Reading a minibinder's interface with a plant superoxide dismutase

The target is a Cu-Zn superoxide dismutase from flowering plants (Mesangiospermae), an enzyme that converts superoxide into oxygen and hydrogen peroxide.

Target sequence: MVKAVAVLGSSEGVKGTIYFTQEVDAPTTVTGSISGLKPGLHGFHVHALGDTTNGCMSTGPHFNPAAKEHGAPEDENRHAGDLGNVTVGDDGEFFMFSNLMWLFFLQQIPLTGVHSIIGRAVVVHGDPDDLGKGGHELSTSTGNAGGRVACGIIGLQG

The starting binder has 65 residues and forms two helices joined by a loop.

Starting sequence: QSLSEIVRKIYRKLARILREYFQKKYLKSKNKGNSRQIAKLYQKIMKILFAVFKILMKIAEKLDQ

Predicted starting complex, target first:
Amino acid sequence: MVKAVAVLGSSEGVKGTIYFTQEVDAPTTVTGSISGLKPGLHGFHVHALGDTTNGCMSTGPHFNPAAKEHGAPEDENRHAGDLGNVTVGDDGEFFMFSNLMWLFFLQQIPLTGVHSIIGRAVVVHGDPDDLGKGGHELSTSTGNAGGRVACGIIGLQG
Amino acid sequence: QSLSEIVRKIYRKLARILREYFQKKYLKSKNKGNSRQIAKLYQKIMKILFAVFKILMKIAEKLDQ
């Protein structure tokens, strides 16, 4: 079992902690909490670089080792880092549906090997990810998810 | 198209349908207790679905040989 964690920070009051757990030959599960997000959907992705030297902008593009287009978590044509949206209710409570946990059984975000997400970044966005289906010029690249409102480097956890 | 590919395709479609349904219900909920129960029900359903999918994938991979 490998454990990883990203502590999310922001200049906009968004903060949280995202946990990754992977048992041998099993999908990576994703759990956590985020506070400070407005109600609705927010794009949620693994970005290629664990580099926060310029806030969340230095984390680079979505993690995409297979050189695919942006898509929904369930799509075959998707970036490895395309984890869809997190959901925030009207009461401000954040919930990450377990759909993220086992949609990753496709081995898109492993914690070991050449495509490991360790040392990369989690980024949460201000707007909904249109899952590649929004018809915008950015739909097939970023999901038109808007600005990066919080991020954190993915590190090993004991 | 192999049996393994068919099983994966069906699973992806069903997973998408369930995610969209429960996400919509969660966003419409104005009560923290109801929102939490919606999320827990989703988690239970998806655990069962994943367990069934694992069995079907083992069978499909064996038959694809």
């Amino acid at each position: 079992m490998v454990k990883a964690v990203a502590v999310l920070g922001s200049s906009e009051g968004v903060k949280g902690t995202i946990y990754f757990t992977q048992e041998v030959d099993a999908p990576t599960t994703v759990t956590g909490s985020i506070s400070g997000l407005k109600p609705g959907l927010h794009g949620f992705h693994v970005h290629a670089l664990g580099d926060t030297t310029n806030g969340c902008m230095s984390t680079g593009p979505h993690f995409n080792p297979a050189a695919k287009e942006h898509g929904a978590p369930e799509d075959e044509n998707r970036h490895a880092g395309d984890l869809g949206n997190v959901t925030v209710g009207d009461d401000g409570e954040f919930f990450m549906f377990s759909n993220l946990m086992w949609l990753f059984f496709l081995q898109q975000i492993p914690l070991t090997g050449v495509h490991s997400i360790i040392g990369r970044a989690v980024v949460v966005h201000g707007d909904p990810d249109d899952l590649g289906k929004g018809g915008h010029e950015l739909s097939t690249s970023t999901g038109n998810a808007g600005g990066r409102v919080a991020c954190g480097i993915i590190g090993l956890q004991g | 198209q192999s049996l393994s590919e068919i099983v994966r395709k069906i699973y992806r479609k069903l997973a998408r349908i369930l995610r969209e349904y429960f996400q919509k219900k969660y966003l419409k909920s104005k009560n923290k207790g109801n929102s939490r129960q919606i999320a827990k029900l989703y988690q239970k359903i998806m655990k069962i679905l994943f367990a069934v999918f694992k069995i079907l994938m083992k069978i499909a991979e064996k038959l694809d040989q």

The site on the target spans strands bearing Leu41, Thr87, Glu93 and Phe95, and loops bearing the acidic Glu74, Glu76, Asp90 and Asp91 and the hydrophobic Phe97, Trp102, Leu103, Phe104 and Phe105. All structures and binding outcomes here are computed by a model, and none is measured in the laboratory. Each mutant is made from, and compared with, the best design so far, called the parent. Substitutions are always in the binder.

1. What happens with histidine in place of Tyr11 and lysine in place of Arg19, both in the first helix? Result: The mutant is predicted to bind worse, and the parent stays. In the parent, Tyr11 rests against target Trp102 and Arg19 forms a salt bridge with target Glu74. Histidine offers a smaller ring, and lysine keeps the charge without arginine's broad hydrogen-bonding head. Either could matter, but the mutant has no reliable placement to inspect.

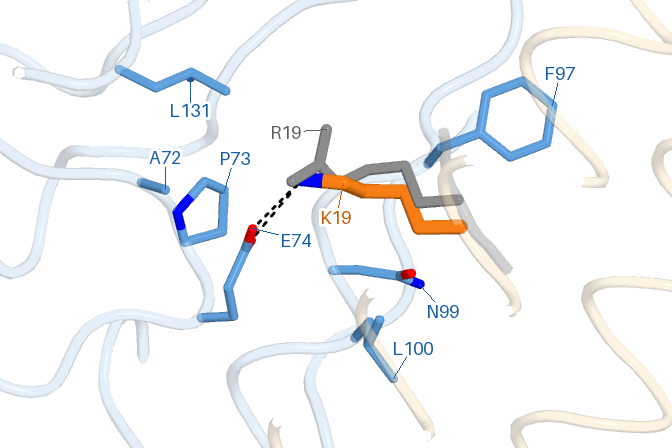
Lysine in place of Arg19 near target Glu74, Phe97 and Asn99, with the old side chain gray, the new one orange and the target's residues blue. These views use one predicted model apiece and draw its polar contacts as dashes; the text follows the consensus of the predictions, so the two can differ.

2. How does the binder fare with asparagine in place of both Arg12 and Arg19? Result: The pair is predicted to diminish binding sharply and is dropped. Arg12 pairs with target Glu76 in the parent, and Arg19 with target Glu74. Short, neutral asparagine can make neither salt bridge, which plausibly explains why the model cannot settle on a complex.

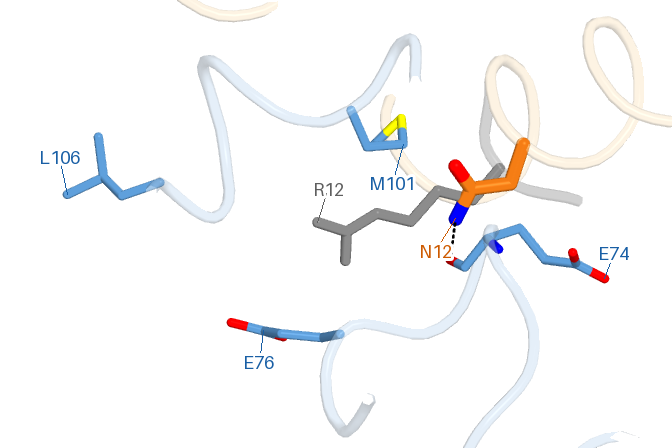
Asparagine in place of Arg12, with target Glu74, Glu76 and Leu106.

3. What about lysine in place of Ala15 and phenylalanine in place of Arg16? Result: This mutant is predicted to bind much worse and is discarded. Ala15 only grazes target Glu74 and Leu103, while Arg16 lies against that glutamate. The mutant's position is uncertain, so crowding by lysine and the loss of arginine beside an acid both remain possible causes.

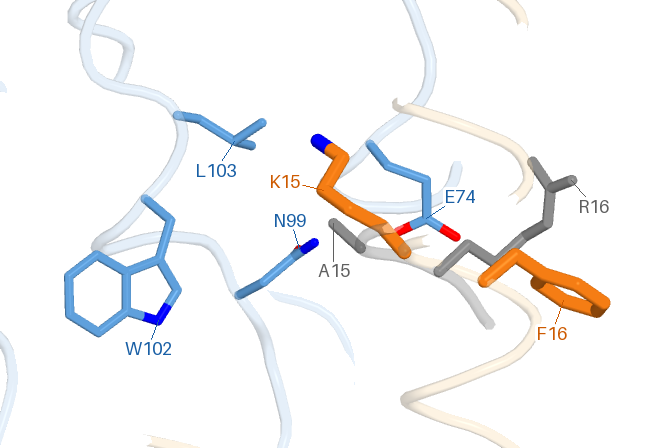
Lysine in place of Ala15 and phenylalanine in place of Arg16, with target Glu74, Trp102 and Leu103.

4. What does valine in place of Lys32, early in the second helix, do? Result: Predicted binding is essentially unchanged, so the parent stays. The salt bridge to target Glu93 disappears, but valine still touches target Asp91 and Glu93, and its backbone hydrogen-bonds to that aspartate. The lysine's charge appears dispensable.

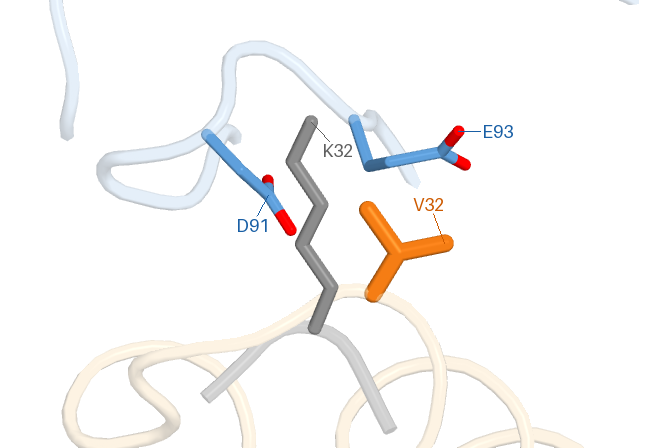
Valine in place of Lys32, with target Asp91 and Glu93.

5. What follows from leucine in place of Ala15 and arginine in place of Ser35? Result: Together they are predicted to boost binding, and the mutant becomes the parent. Leucine makes fuller contact than alanine, lying against target Glu74 and Phe105. In the second helix, Ser35 has no lasting partner, whereas the long, positive arginine forms salt bridges with target Asp90 and Asp91. This mutant alone cannot divide the credit.

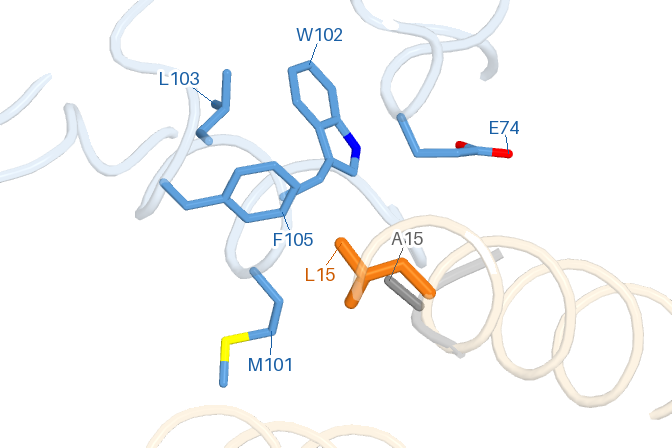
Leucine in place of Ala15, with target Glu74, Leu103 and Phe105.

6. Does asparagine in place of Lys32 make a difference? Result: The complex is predicted to be about as stable, and the substitution is not kept. In this parent, lysine only brushes target Asp91 and Glu93. Asparagine hydrogen-bonds to that aspartate without evident benefit, again suggesting a tolerant position.

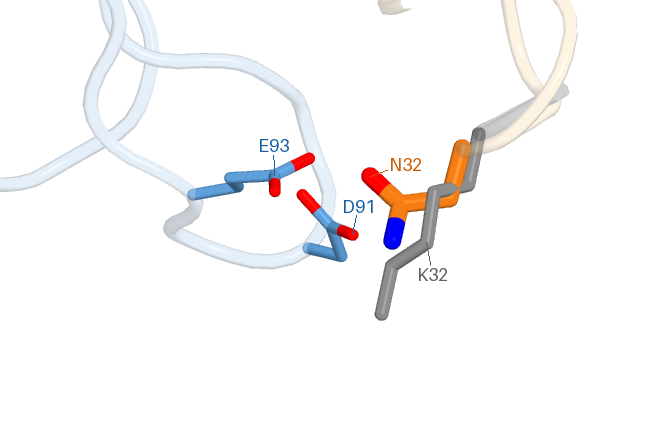
Asparagine in place of Lys32, with target Asp91 and Glu93.

7. What comes of phenylalanine in place of Leu27 and histidine in place of Lys30? Result: They are predicted to destabilize the complex and are dropped. Near the end of the first helix, Leu27 nestles against target Gly40, Leu41 and Thr87, whereas phenylalanine touches only the glycine. Loop position 30 skims target Asp90 with either side chain. A poorly fitting ring is the likelier cause, though it is not tested alone.

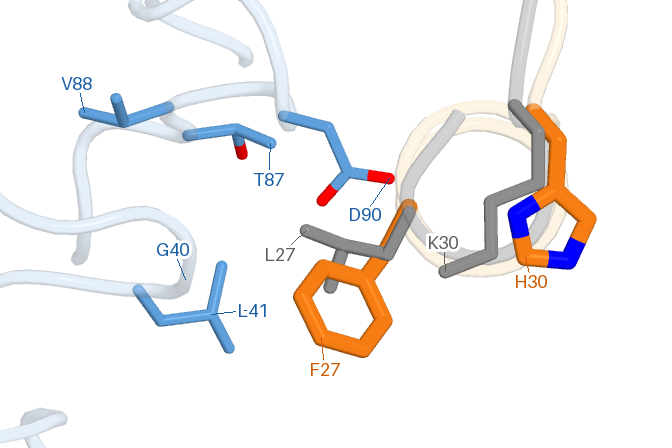
Phenylalanine in place of Leu27 and histidine in place of Lys30, with target Gly40, Leu41, Thr87 and Asp90.

8. How does phenylalanine in place of Tyr26 compare? Result: The mutant is predicted to bind about as well, and the parent stays. Either ring, projecting from the first helix, lies against target Thr87, Phe95 and Phe97. Tyrosine's hydroxyl seems to add little on this largely nonpolar patch.

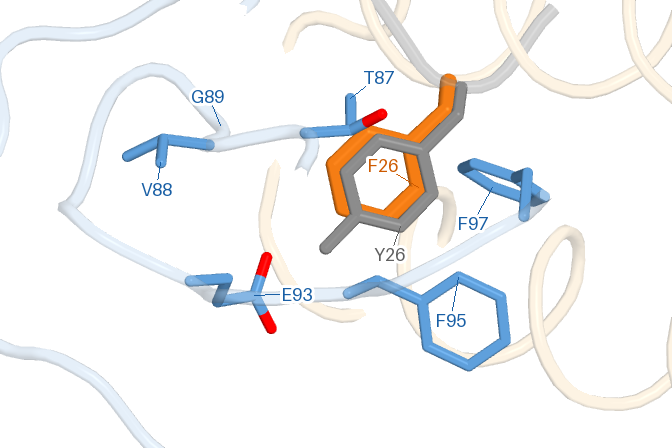
Phenylalanine in place of Tyr26, with target Thr87, Phe95 and Phe97.

9. What happens with lysine in place of Ile38 and arginine in place of Ala39, in the second helix? Result: Predicted binding holds level, and neither is kept. Lysine gives up isoleucine's faint touch on target Phe97. Arginine retains alanine's contact with target Phe95 and adds a salt bridge to target Glu93. The changes may offset each other, or an extra ion pair here may be worth little.

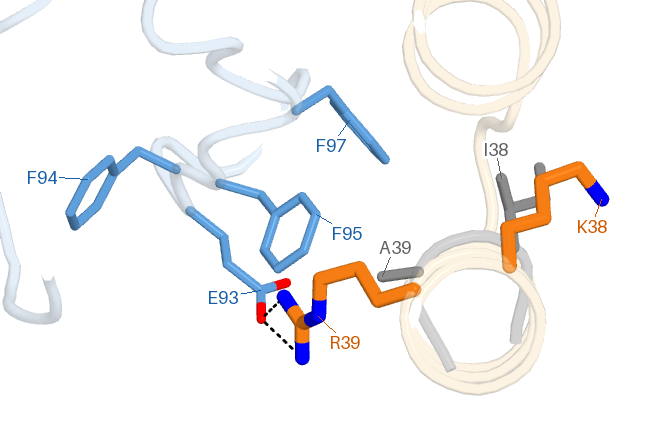
Lysine in place of Ile38 and arginine in place of Ala39, with target Glu93, Phe95 and Phe97.

10. What is the effect of glutamine in place of Arg19 and lysine in place of Tyr42? Result: The pair is predicted to destabilize the complex severely and is discarded. The mutant has no dependable docking position. Glutamine cannot reproduce Arg19's salt bridge to target Glu74. Lysine lacks the ring with which Tyr42, in the second helix, covers target Phe95 and Phe97, and the hydroxyl that can bond to the latter's backbone. Either loss could be costly.

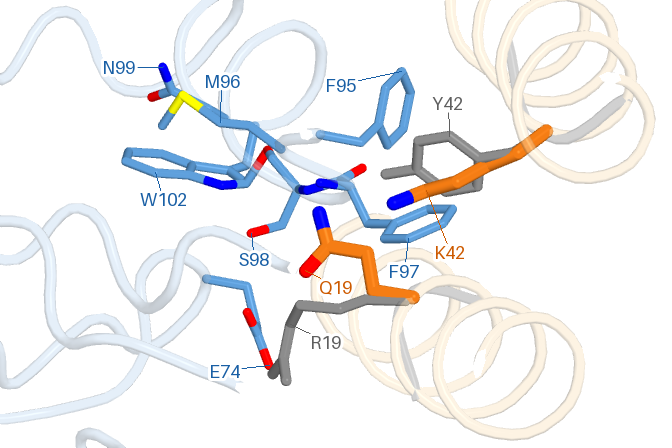
Glutamine in place of Arg19 and lysine in place of Tyr42, laid onto the parent's pose, with target Glu74, Phe95 and Phe97.

11. What does valine in place of Tyr26 do? Result: This single substitution is predicted to boost binding and is carried forward. Valine keeps contact with target Phe95 and Phe97, though here not Thr87. Elsewhere, binder Arg8, Arg12 and Arg35 gain contacts with target Phe105, Leu106 and Phe95, respectively. Since tyrosine and phenylalanine perform alike, a smaller hydrophobic side chain may let the helices seat more comfortably.

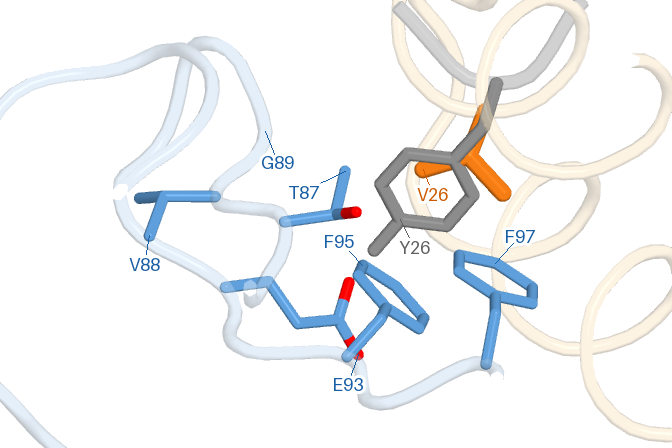
Valine in place of Tyr26, with target Thr87, Phe95 and Phe97.

12. What about aspartate in place of Arg8 and glutamate in place of Gln23, both in the first helix? Result: The mutant is predicted to bind better and becomes the parent. Aspartate touches target Phe105, as arginine does, but sits near the like charge of target Glu76. Glutamate keeps glutamine's contact with target Phe97 and adds target Leu41, while binder Met57 reaches target Phe105. These contacts do not clearly explain the gain, and neither substitution can be singled out.

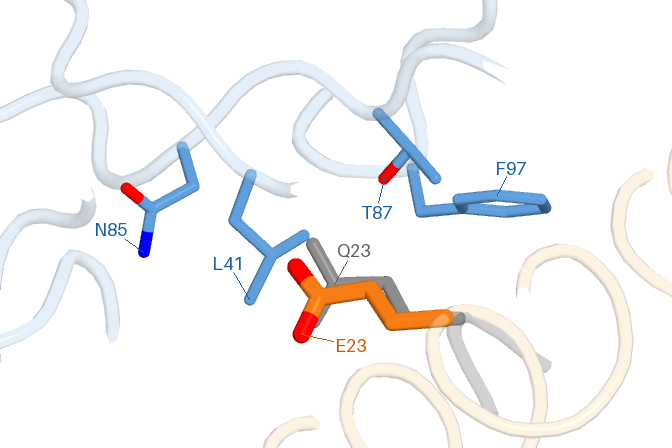
Glutamate in place of Gln23, with target Leu41, Thr87 and Phe97.

13. How does the binder respond to glycine in place of Lys30 and glutamine in place of Phe50? Result: There is no appreciable change in predicted binding, so the parent stays. Glycine loses a marginal contact with target Asp90. In the second helix, Phe50 touches target Trp102 and Phe104, and glutamine keeps only the tryptophan. Neither original side chain appears essential.

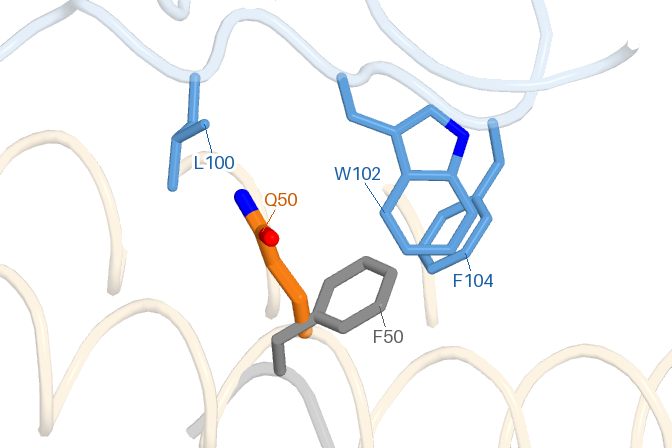
Glutamine in place of Phe50, with target Trp102 and Phe104.

14. What follows from alanine in place of Met46, in the second helix? Result: The predicted stability of the complex stays much the same, and alanine is not adopted. Methionine just reaches target Asn99 in this parent, while alanine meets target Trp102. A long side chain seems unnecessary here.

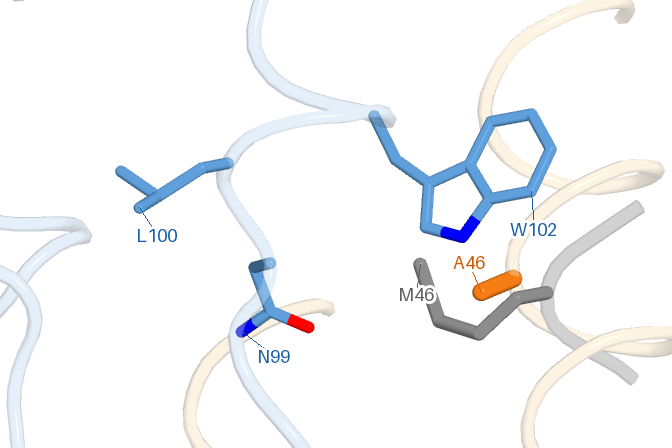
Alanine in place of Met46, with target Asn99 and Trp102.

15. What happens with alanine in place of Leu15, restoring the starting residue? Result: The mutant is predicted to bind comparably, and leucine stays. Leucine's contact with target Leu103 gives way to a light touch on target Glu74. This suggests that Arg35 supplies much of the gain in mutant 5, although the parent has changed since then.

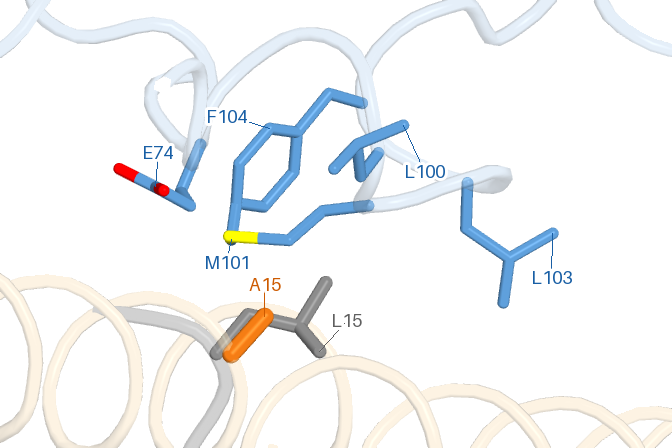
Alanine in place of Leu15, with target Glu74, Leu103 and Phe104.

16. What comes of glutamate in place of Leu15 and proline in place of Glu23? Result: They are predicted to diminish binding greatly and are dropped. The model finds no convincing arrangement of the complex. Glutamate would bring a negative charge near target Leu103 and Glu74. Proline lacks a backbone amide hydrogen and may distort the helix where Glu23 meets target Leu41 and Phe97. Either could be responsible.

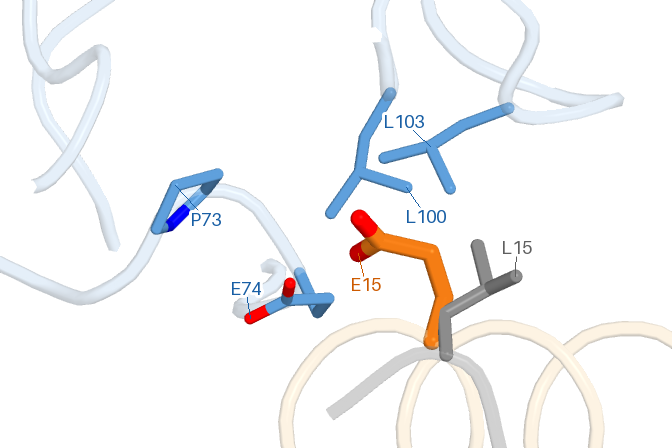
Glutamate in place of Leu15, laid onto the parent's pose, with target Glu74, Leu100 and Leu103.

17. How do threonine in place of Glu23 and tyrosine in place of Leu27 fare? Result: The mutant is predicted to bind far worse, and the parent stays. The shorter threonine scarcely reaches target Leu41 and Phe97. Tyrosine keeps target Thr87 and hydrogen-bonds to target Asp90, but abandons leucine's contacts with target Gly40 and Leu41. As in mutant 7, a ring at position 27 accompanies lost packing, though threonine may share the blame.

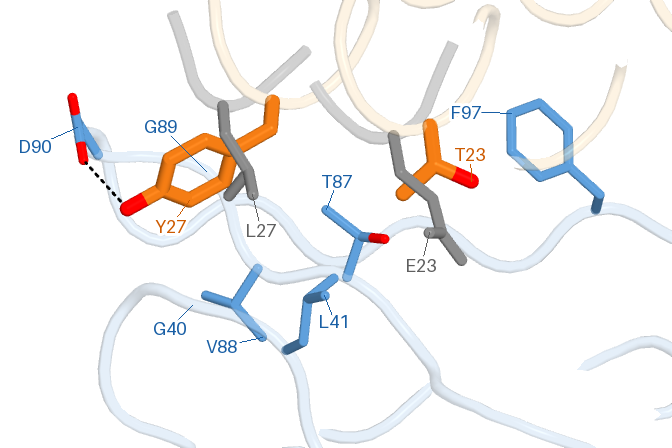
Threonine in place of Glu23 and tyrosine in place of Leu27, with target Gly40, Leu41, Thr87, Asp90 and Phe97.

18. What is the effect of tryptophan in place of Tyr11 and glutamate in place of Phe50? Result: The pair is predicted to stabilize the complex, giving a new parent. Tryptophan lies against target Phe104, as tyrosine does, and binder Glu5 gains contact with target Phe105. Glutamate lets go of target Trp102 and Phe104 altogether. The broader tryptophan ring may cover the hydrophobic loop better, but its contribution is not isolated.

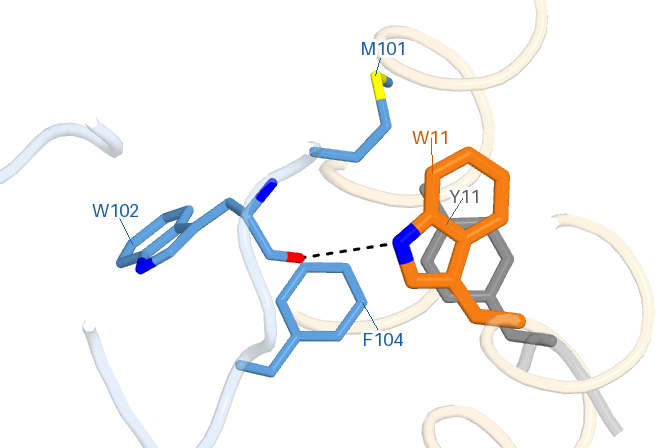
Tryptophan in place of Tyr11, with target Met101, Trp102 and Phe104.

19. What about methionine in place of Phe22, in the first helix, and glutamine in place of Arg35? Result: A large drop in binding is predicted, and the mutant is discarded. Methionine preserves the contact with target Phe97, though without a ring. Glutamine still touches target Phe95 but loses arginine's salt bridges to target Asp91 and Glu93. The missing charge is the more visible explanation, although methionine may contribute.

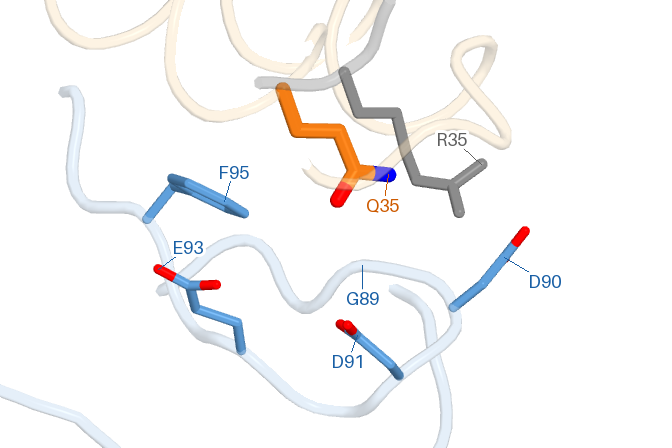
Glutamine in place of Arg35, with target Asp91, Glu93 and Phe95.

The best design overall is mutant 18, which is predicted to bind far better than the start, with a confidently modelled interface. It carries Asp8, Trp11, Leu15, Glu23, Val26, Arg35 and Glu50.

Final sequence: QSLSEIVDKIWRKLLRILREYFEKKVLKSKNKGNRRQIAKLYQKIMKILEAVFKILMKIAEKLDQ

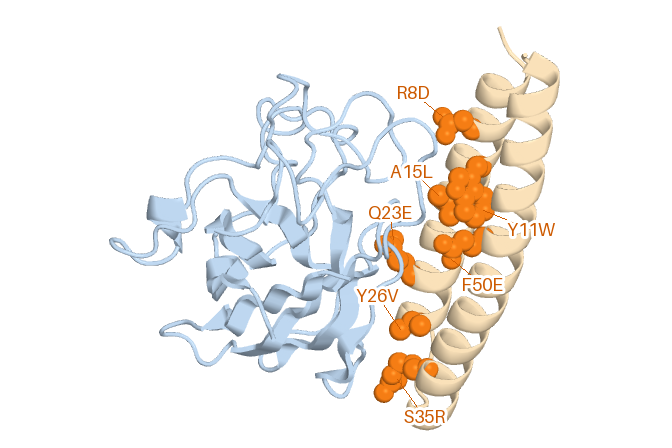
The whole final complex, with the target pale blue, the binder pale orange and side chains that differ from the start shown as orange spheres.

The predictions favor positive side chains facing the target's two acidic regions. Binder Arg12, Arg16 and Arg19 gather around target Glu74, while binder Arg35 bridges to target Asp91 and Glu93. Every mutant that replaces one of these arginines is predicted to bind worse, though always with a second substitution present.

They also favor well-fitted hydrophobic contacts: binder Phe22, Val26 and Tyr42 on target Phe97, binder Leu27 against target Gly40, Leu41 and Thr87, and binder Trp11 on target Phe104. The clearest single gain comes from compact valine at position 26. Binder positions 32, 46 and 50 tolerate varied side chains, and position 15 accepts alanine or leucine. On the evidence of paired substitutions, the predictions argue against a charge at 15, proline or threonine at 23, an aromatic ring at 27, and lysine in place of Tyr42.